Editing a minibinder against a C-deglycosylation enzyme beta subunit

The target is the beta subunit of a C-deglycosylation enzyme from Hyphomicrobiales, or possibly one domain of it.

Target sequence: MPAGTAYCIPQGMLGSTIANVDLDDDGIIDHFRFEIRNQFLHPEHPLGWIRGLTVAVDGEDVPTKMMGFVLRGQWIAVEKLPTIADIWWHMREMAEIYVQSRGLGAGRHRIDVDFDVSVNGGVKTGQGAEQKSATAAPA

Starting binder sequence: QHHYTIAEELRLIYELFKENGLPLKKDISEYTDEEIEEMAKTPEGLFKLVSKVFADEYVQMIQDAMSHHYQ

Backbone model:
Amino acid sequence: MPAGTAYCIPQGMLGSTIANVDLDDDGIIDHFRFEIRNQFLHPEHPLGWIRGLTVAVDGEDVPTKMMGFVLRGQWIAVEKLPTIADIWWHMREMAEIYVQSRGLGAGRHRIDVDFDVSVNGGVKTGQGAEQKSATAAPA
Amino acid sequence: QHHYTIAEELRLIYELFKENGLPLKKDISEYTDEEIEEMAKTPEGLFKLVSKVFADEYVQMIQDAMSHHYQ
């Protein structure tokens, strides 16, 4: 079976809002975040099956080292996802992507997400991608 | 970590489609778990069931996603 995007439903993968966030509570926005739903056609998989996750905002790629993936309150650096064997992401379950940033301006922003999940022992690869305009919260 | 039955997997996929407004032909609640498992004992039976419930453009994708049940 060839690998490919056949295992993902990209419609609805991204939530509709982006929030600016002050994670260290120093009064200065240090991240923005958006929601992403697991829309691969597999009931669940360990996070380590995520072989690639790329994000672009308004056409500009976000370096992987600036991203965190948050599932059920657990923060994982996106660059470390392939090492995670003991946290499982369920179909339809929401996660959040946090991006180091001084924040996004109010208004609509385009988010492009491309992430690739190997399924069932690596013989098939699902790929999810979605372009979506989302509204950032005011700074 | 959970071993999912065919019926469980298919109901999860159905809810994903419903949540996202994707085209569906028939409500999967019209089938019991026993009916789904019986129809899907073979890949051909699964194909027929999936074809009755989901829009044609998604049938092969769903069949492929569930193929691990038919080693």

All structures and outcomes described here are computed predictions, not experimental measurements.

The first trial edits E to H at position 9, in the binder's first helix. Against the target, the histidine form is predicted to perform better than the starting design. The glutamate only rests against the target's P43, while the histidine keeps that contact and adds a hydrogen bond to the backbone of the target's L41. Histidine can donate a hydrogen bond, which a charged glutamate side chain cannot, and this probably explains the gain. The edited design becomes the incumbent.

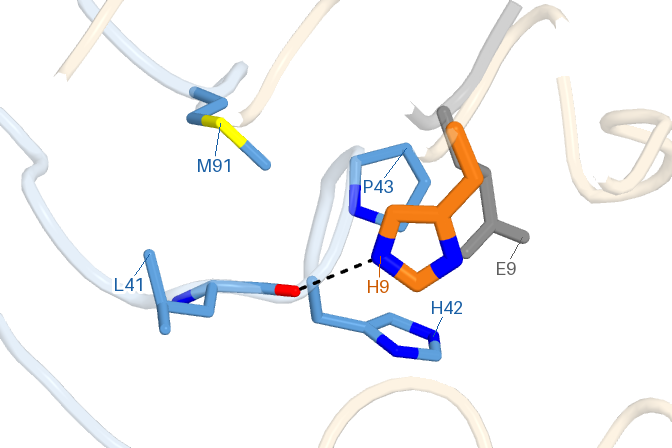
E to H at binder position 9, with the old side chain in gray, the new one in orange and the target's L41, H42, P43 and M91 in blue. Each close-up shows one of several predicted models, with close polar atoms joined by dashes; some don't hold up in repeat predictions, and the text doesn't count them.

Trial 2 edits Q to S at position 1, H to R at position 2 and H to Y at position 69. The predicted outcome is a gain of affinity. In the binder's opening loop, Q1 makes a backbone hydrogen bond to the target's E44, which H2 only grazes. After the edits, R2 makes the backbone bond and S1 lies against the target's W88. Position 69, in the fourth helix, has no lasting target contact either way. The rearranged loop is a plausible cause, though no edit can be credited alone. All three are carried forward in the new incumbent.

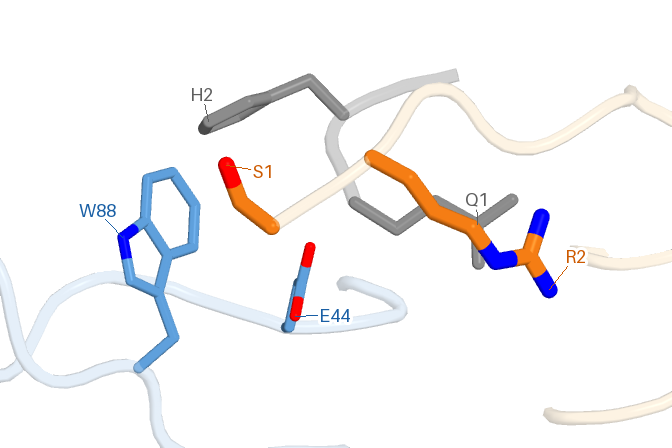
Q to S at position 1 and H to R at position 2, with the target's E44 and W88.

Trial 3 edits F to R at position 47, in the third helix. Applied to this binder, the edit is predicted to be roughly neutral for binding. Neither side chain stays in touch with the target, which may be why so drastic a change in chemistry matters so little. The incumbent stays.

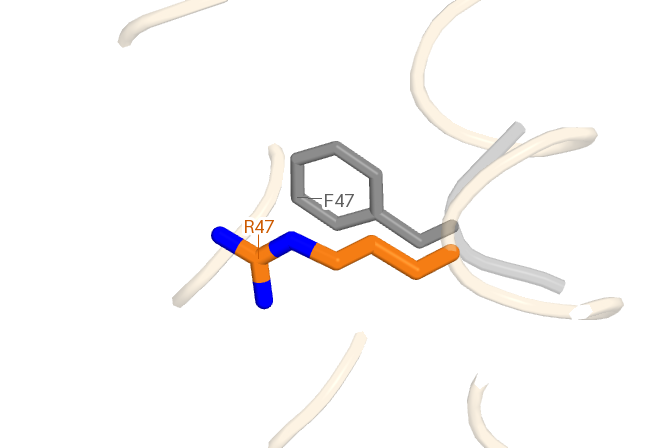
F to R at position 47, with no target residue near enough to be drawn.

Trial 4 edits L to A at position 12, F to H at position 17 and A to V at position 65. Modelled engagement of the target wanes. The binder's L12 spans the target's P43 and M91, but the short alanine reaches only M91. Position 17 still meets the target's I9, now with a more polar ring, and position 65 still meets the target's Y7 and L41, now with more bulk. Poorer hydrophobic packing is a reasonable guess, but the edits cannot be separated. None is kept.

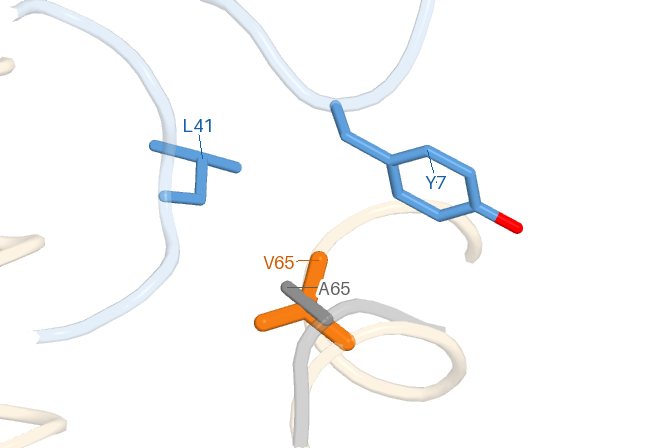
A to V at position 65, with the target's Y7 and L41.

Trial 5 edits S to Q at position 1, Y to W at position 58 and D to H at position 64. This form is predicted to perform worse than the incumbent. Position 1 stays on the target's W88. In the fourth helix, position 58 stays on the target's I9, and histidine lies more fully against the target's Y7 than aspartate does. These contacts do not explain the loss, and the edits are dropped.

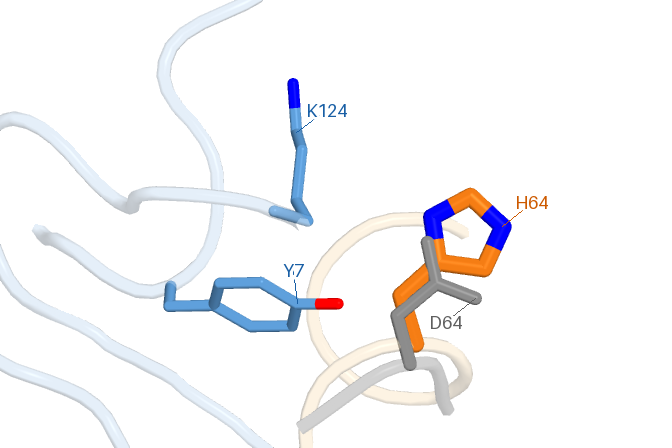
D to H at position 64, with the target's Y7 and K124.

Trial 6 edits R to Q at position 2. The predicted outcome is a loss of affinity. Glutamine keeps the backbone hydrogen bond to the target's E44 and also packs against that residue, while the binder's D64 settles onto the target's Y7. What disappears is a positive charge near an acidic residue. That attraction may matter, although R2 forms no salt bridge in the model. Arginine stays.

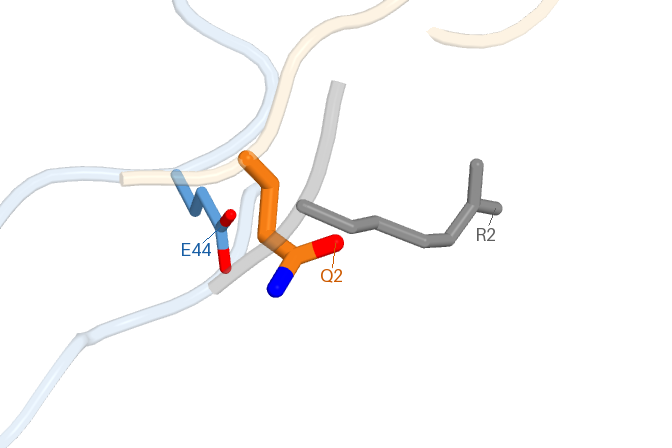
R to Q at position 2, with the target's E44.

Trial 7 edits R to N at position 2. This edit is predicted to be detrimental to binding. Asparagine retains the backbone bond to the target's E44 and adds both packing and a further hydrogen bond there. Both neutral amides thus gain contact yet fall behind arginine, which supports the inference that charge matters here. The incumbent is unchanged.

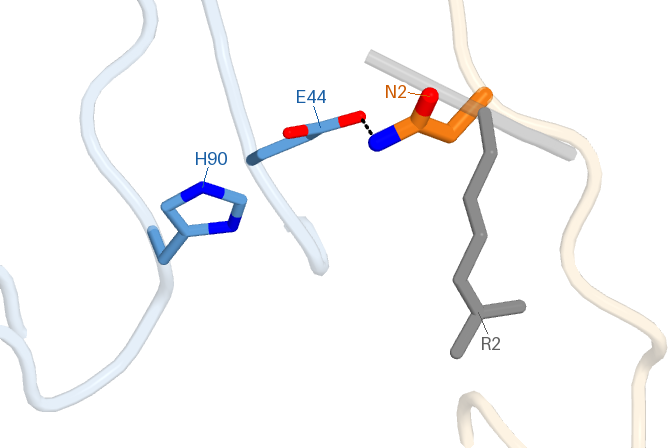
R to N at position 2, with the target's E44 and H90.

Trial 8 edits I to G at position 13, L to I at position 22 and D to R at position 64. Predicted engagement falls sharply. The binder's I13 fits against the target's L41 and M91, whereas glycine loses L41 and only brushes M91. Position 22 keeps its contact with the target's I9, and position 64 remains at the fringe of the target's Y7. Glycine removes a hydrophobic side chain and tends to destabilize helices, so it is the leading suspect, though it is not tested alone. The edits are discarded.

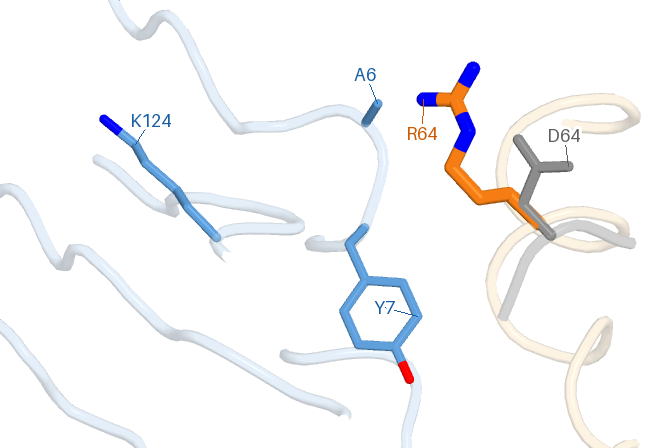
D to R at position 64, with the target's A6, Y7 and K124.

Trial 9 edits L to V at position 22, in the loop after the first helix. The valine form is predicted to perform on a par with the incumbent. Leucine packs against the target's I9, while the shorter valine only skims I9 and Q11. The binder's N20 also trades its hydrogen bond to the target's Q39 for contact with Q11. This edge of the interface appears to tolerate some rearrangement. With no clear gain, leucine stays.

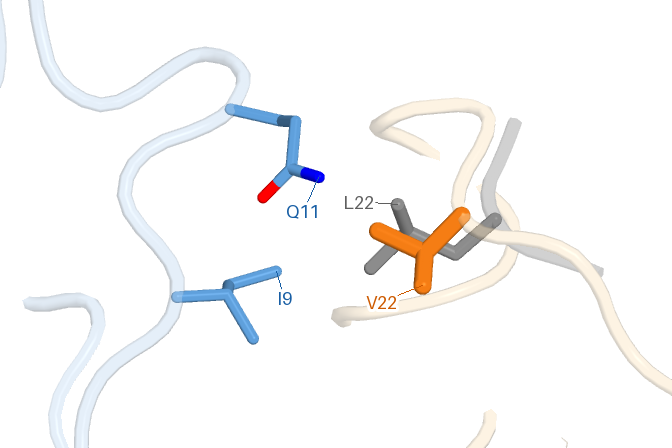
L to V at position 22, with the target's I9 and Q11.

Trial 10 edits S to V at position 1, E to W at position 15 and L to E at position 16. The predicted outcome is a large loss of affinity. Positions 1 and 15 keep their respective target partners, W88 and R92. The binder's L16 nestles among the target's I9, Q39, M91 and R92, and glutamate there gains a hydrogen bond to Q39 and a salt bridge with R92. Meanwhile the binder's N20 shifts from Q39 to Q11, and its Y58 leaves I9. The new bonds may not repay the cost of placing a charge among hydrophobic side chains, though the other edits could contribute. None is kept.

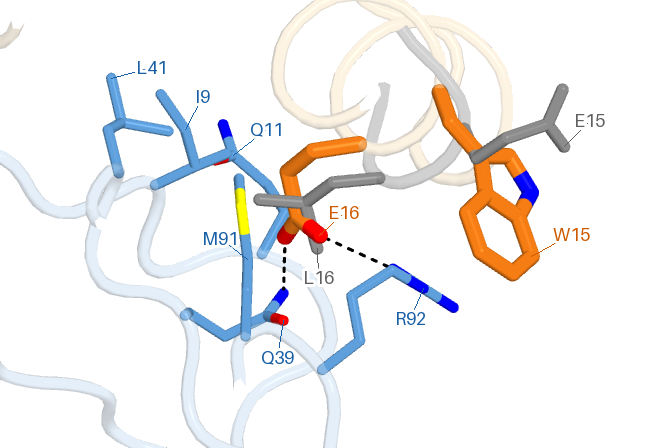
L to E at position 16 and E to W at position 15, with the target's I9, Q11, Q39, L41, M91 and R92.

Trial 11 edits S to E at position 1, L to R at position 12 and N to R at position 20. Together they are predicted to be highly detrimental to binding. Position 1 remains on the target's W88, and the binder's R12 brings a charge to the nonpolar target pair P43 and M91. Its R20 replaces the hydrogen bond to the target's Q39 with one to the backbone of G12, and comes close to the like-charged R37. The binder's R2 loses its bond to the target's E44 and its L16 loses I9, although its Y4 gains a bond to E44 and its D64 meets Y7. Misplaced charges are a likely cause, and the incumbent stands.

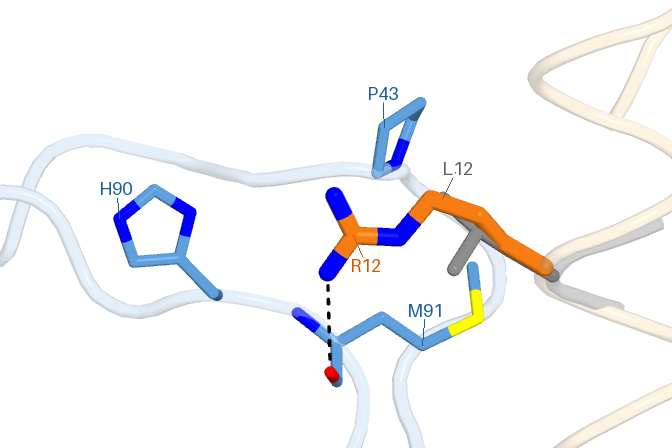
L to R at position 12, with the target's P43, H90 and M91.

Trial 12 edits H to L at position 9. Computed engagement weakens. Leucine still touches the target's P43 but cannot hydrogen bond to the backbone of L41. New contacts, from the binder's H68 to the target's Y7 and from its Y69 to H42 and P43, do not compensate. Glutamate and leucine both lack the L41 bond and both trail histidine, which suggests that the bond is its advantage. Histidine stays.

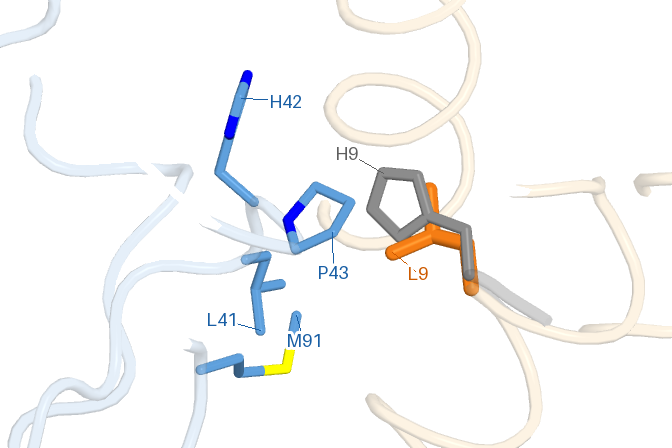
H to L at position 9, with the target's L41, H42, P43 and M91.

Trial 13 edits L to M at position 12, L to F at position 16 and Y to E at position 58. This form is predicted to bind less well than the incumbent. Methionine preserves leucine's contacts, and phenylalanine extends position 16's reach to the target's L41. However, the binder's E58 hardly reaches the target's I9, its I13 loses M91 and its E15 loses R92. Crowding by the new ring or loss of the tyrosine's packing could be responsible. The edits are dropped.

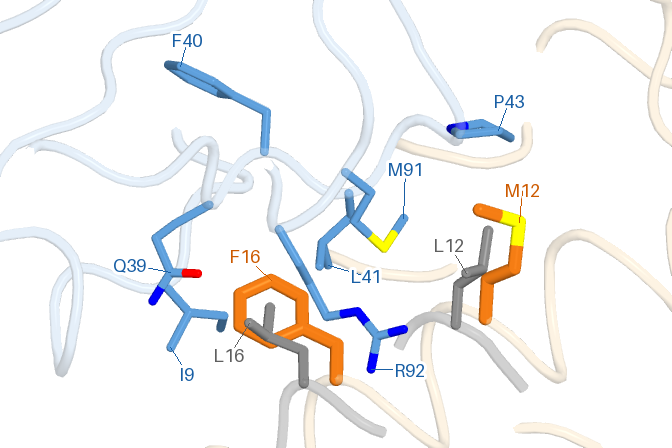
L to F at position 16 and L to M at position 12, with the target's I9, Q39, F40, L41, P43, M91 and R92.

Trial 14 edits L to F at position 12, E to Q at position 15 and D to M at position 64. Affinity is predicted to fall. Positions 12 and 15 keep their partners, methionine packs against the target's M1 and Y7, and the binder's Y4 gains a hydrogen bond to the target's E44. Yet the binder's I13 again loses the target's M91, perhaps displaced by a larger neighbor. The cause remains uncertain, and the incumbent stays.

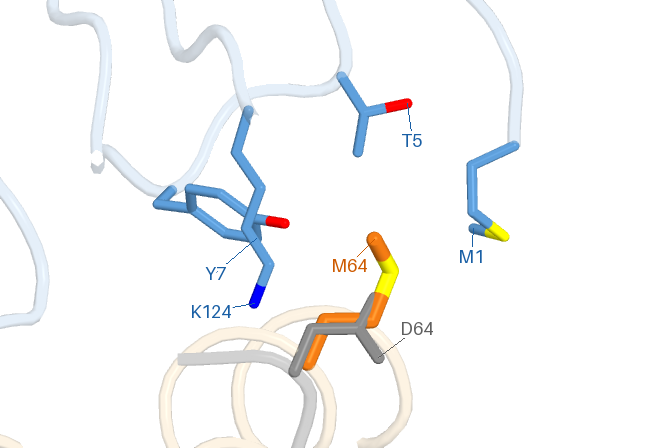
D to M at position 64, with the target's M1, T5, Y7 and K124.

Trial 15 edits L to Y at position 16. This edit is predicted to harm binding severely. Tyrosine keeps leucine's partners, reaches the target's L41 and hydrogen bonds to the backbone of I9 and Q39. The binder's S67 gains a bond to the target's K124, while its E15 loses R92. The added contacts do not explain the result, but the site may suit a compact nonpolar side chain, which would also fit the designs carrying glutamate or phenylalanine here. Leucine stays.

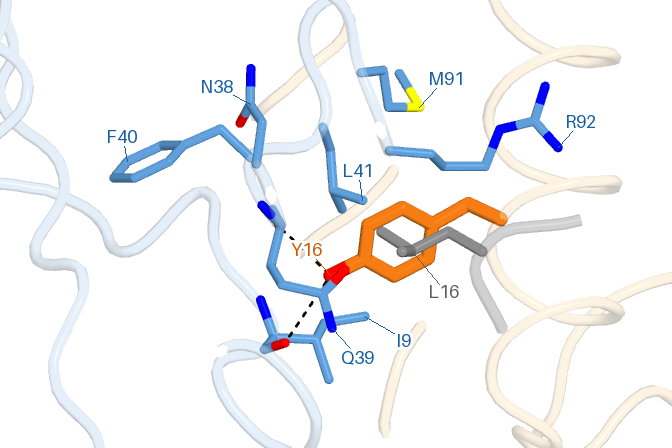
L to Y at position 16, with the target's I9, N38, Q39, F40, L41, M91 and R92.

Trial 16 edits E to Y at position 15. Predicted engagement persists essentially unchanged. Glutamate lies along the target's R92 without forming a salt bridge, and tyrosine makes only glancing contact with it. That contact appears to contribute little. The edit is not kept.

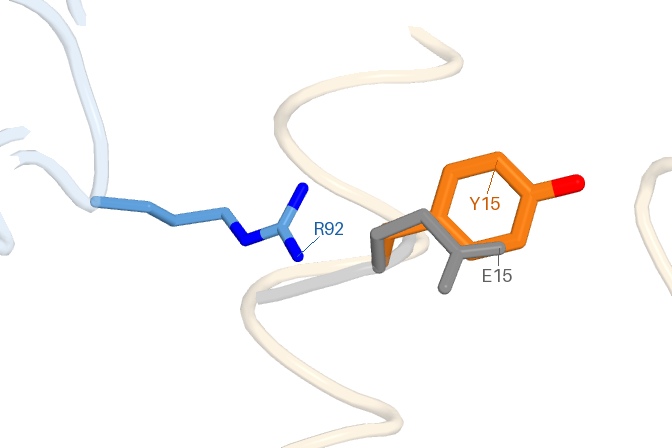
E to Y at position 15, with the target's R92.

The best design overall is the incumbent from trial 2, carrying S1, R2, H9 and Y69. It is predicted to bind far better than the starting design, and its interface is modelled with confidence.

Final binder sequence: SRHYTIAEHLRLIYELFKENGLPLKKDISEYTDEEIEEMAKTPEGLFKLVSKVFADEYVQMIQDAMSHYYQ

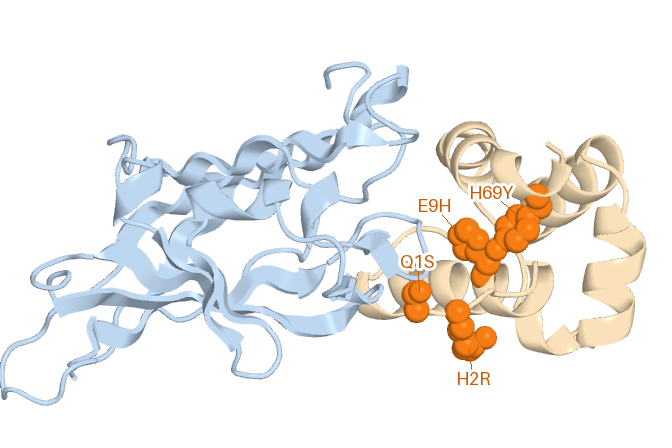
The final complex, with the target in pale blue, the binder in pale orange and the side chains that differ from the start as orange spheres.

The predictions favor a binder that covers the target's hydrophobic I9, L41, P43 and M91 with closely fitting nonpolar side chains. The binder's L12, I13 and L16 form the center, flanked by F17, Y58, M61 and A65. Leucine at 16 has the most direct support, since the others are changed only in combination or not at all. Around this center, the predictions favor histidine at binder position 9, bonding to the backbone of the target's L41, and arginine at position 2, near the target's E44. The binder's E19 also forms salt bridges with the target's R37 and R92, though its importance is untested. Positions 15, 22 and 47 tolerate the single edits tried.

The predictions disfavor tyrosine at 16, leucine at 9 and neutral amides at 2. Less directly, they argue against shrinking, enlarging or charging the central side chains, and against a positive charge near the target's R37. On this target, extra contacts alone are a poor guide to predicted affinity.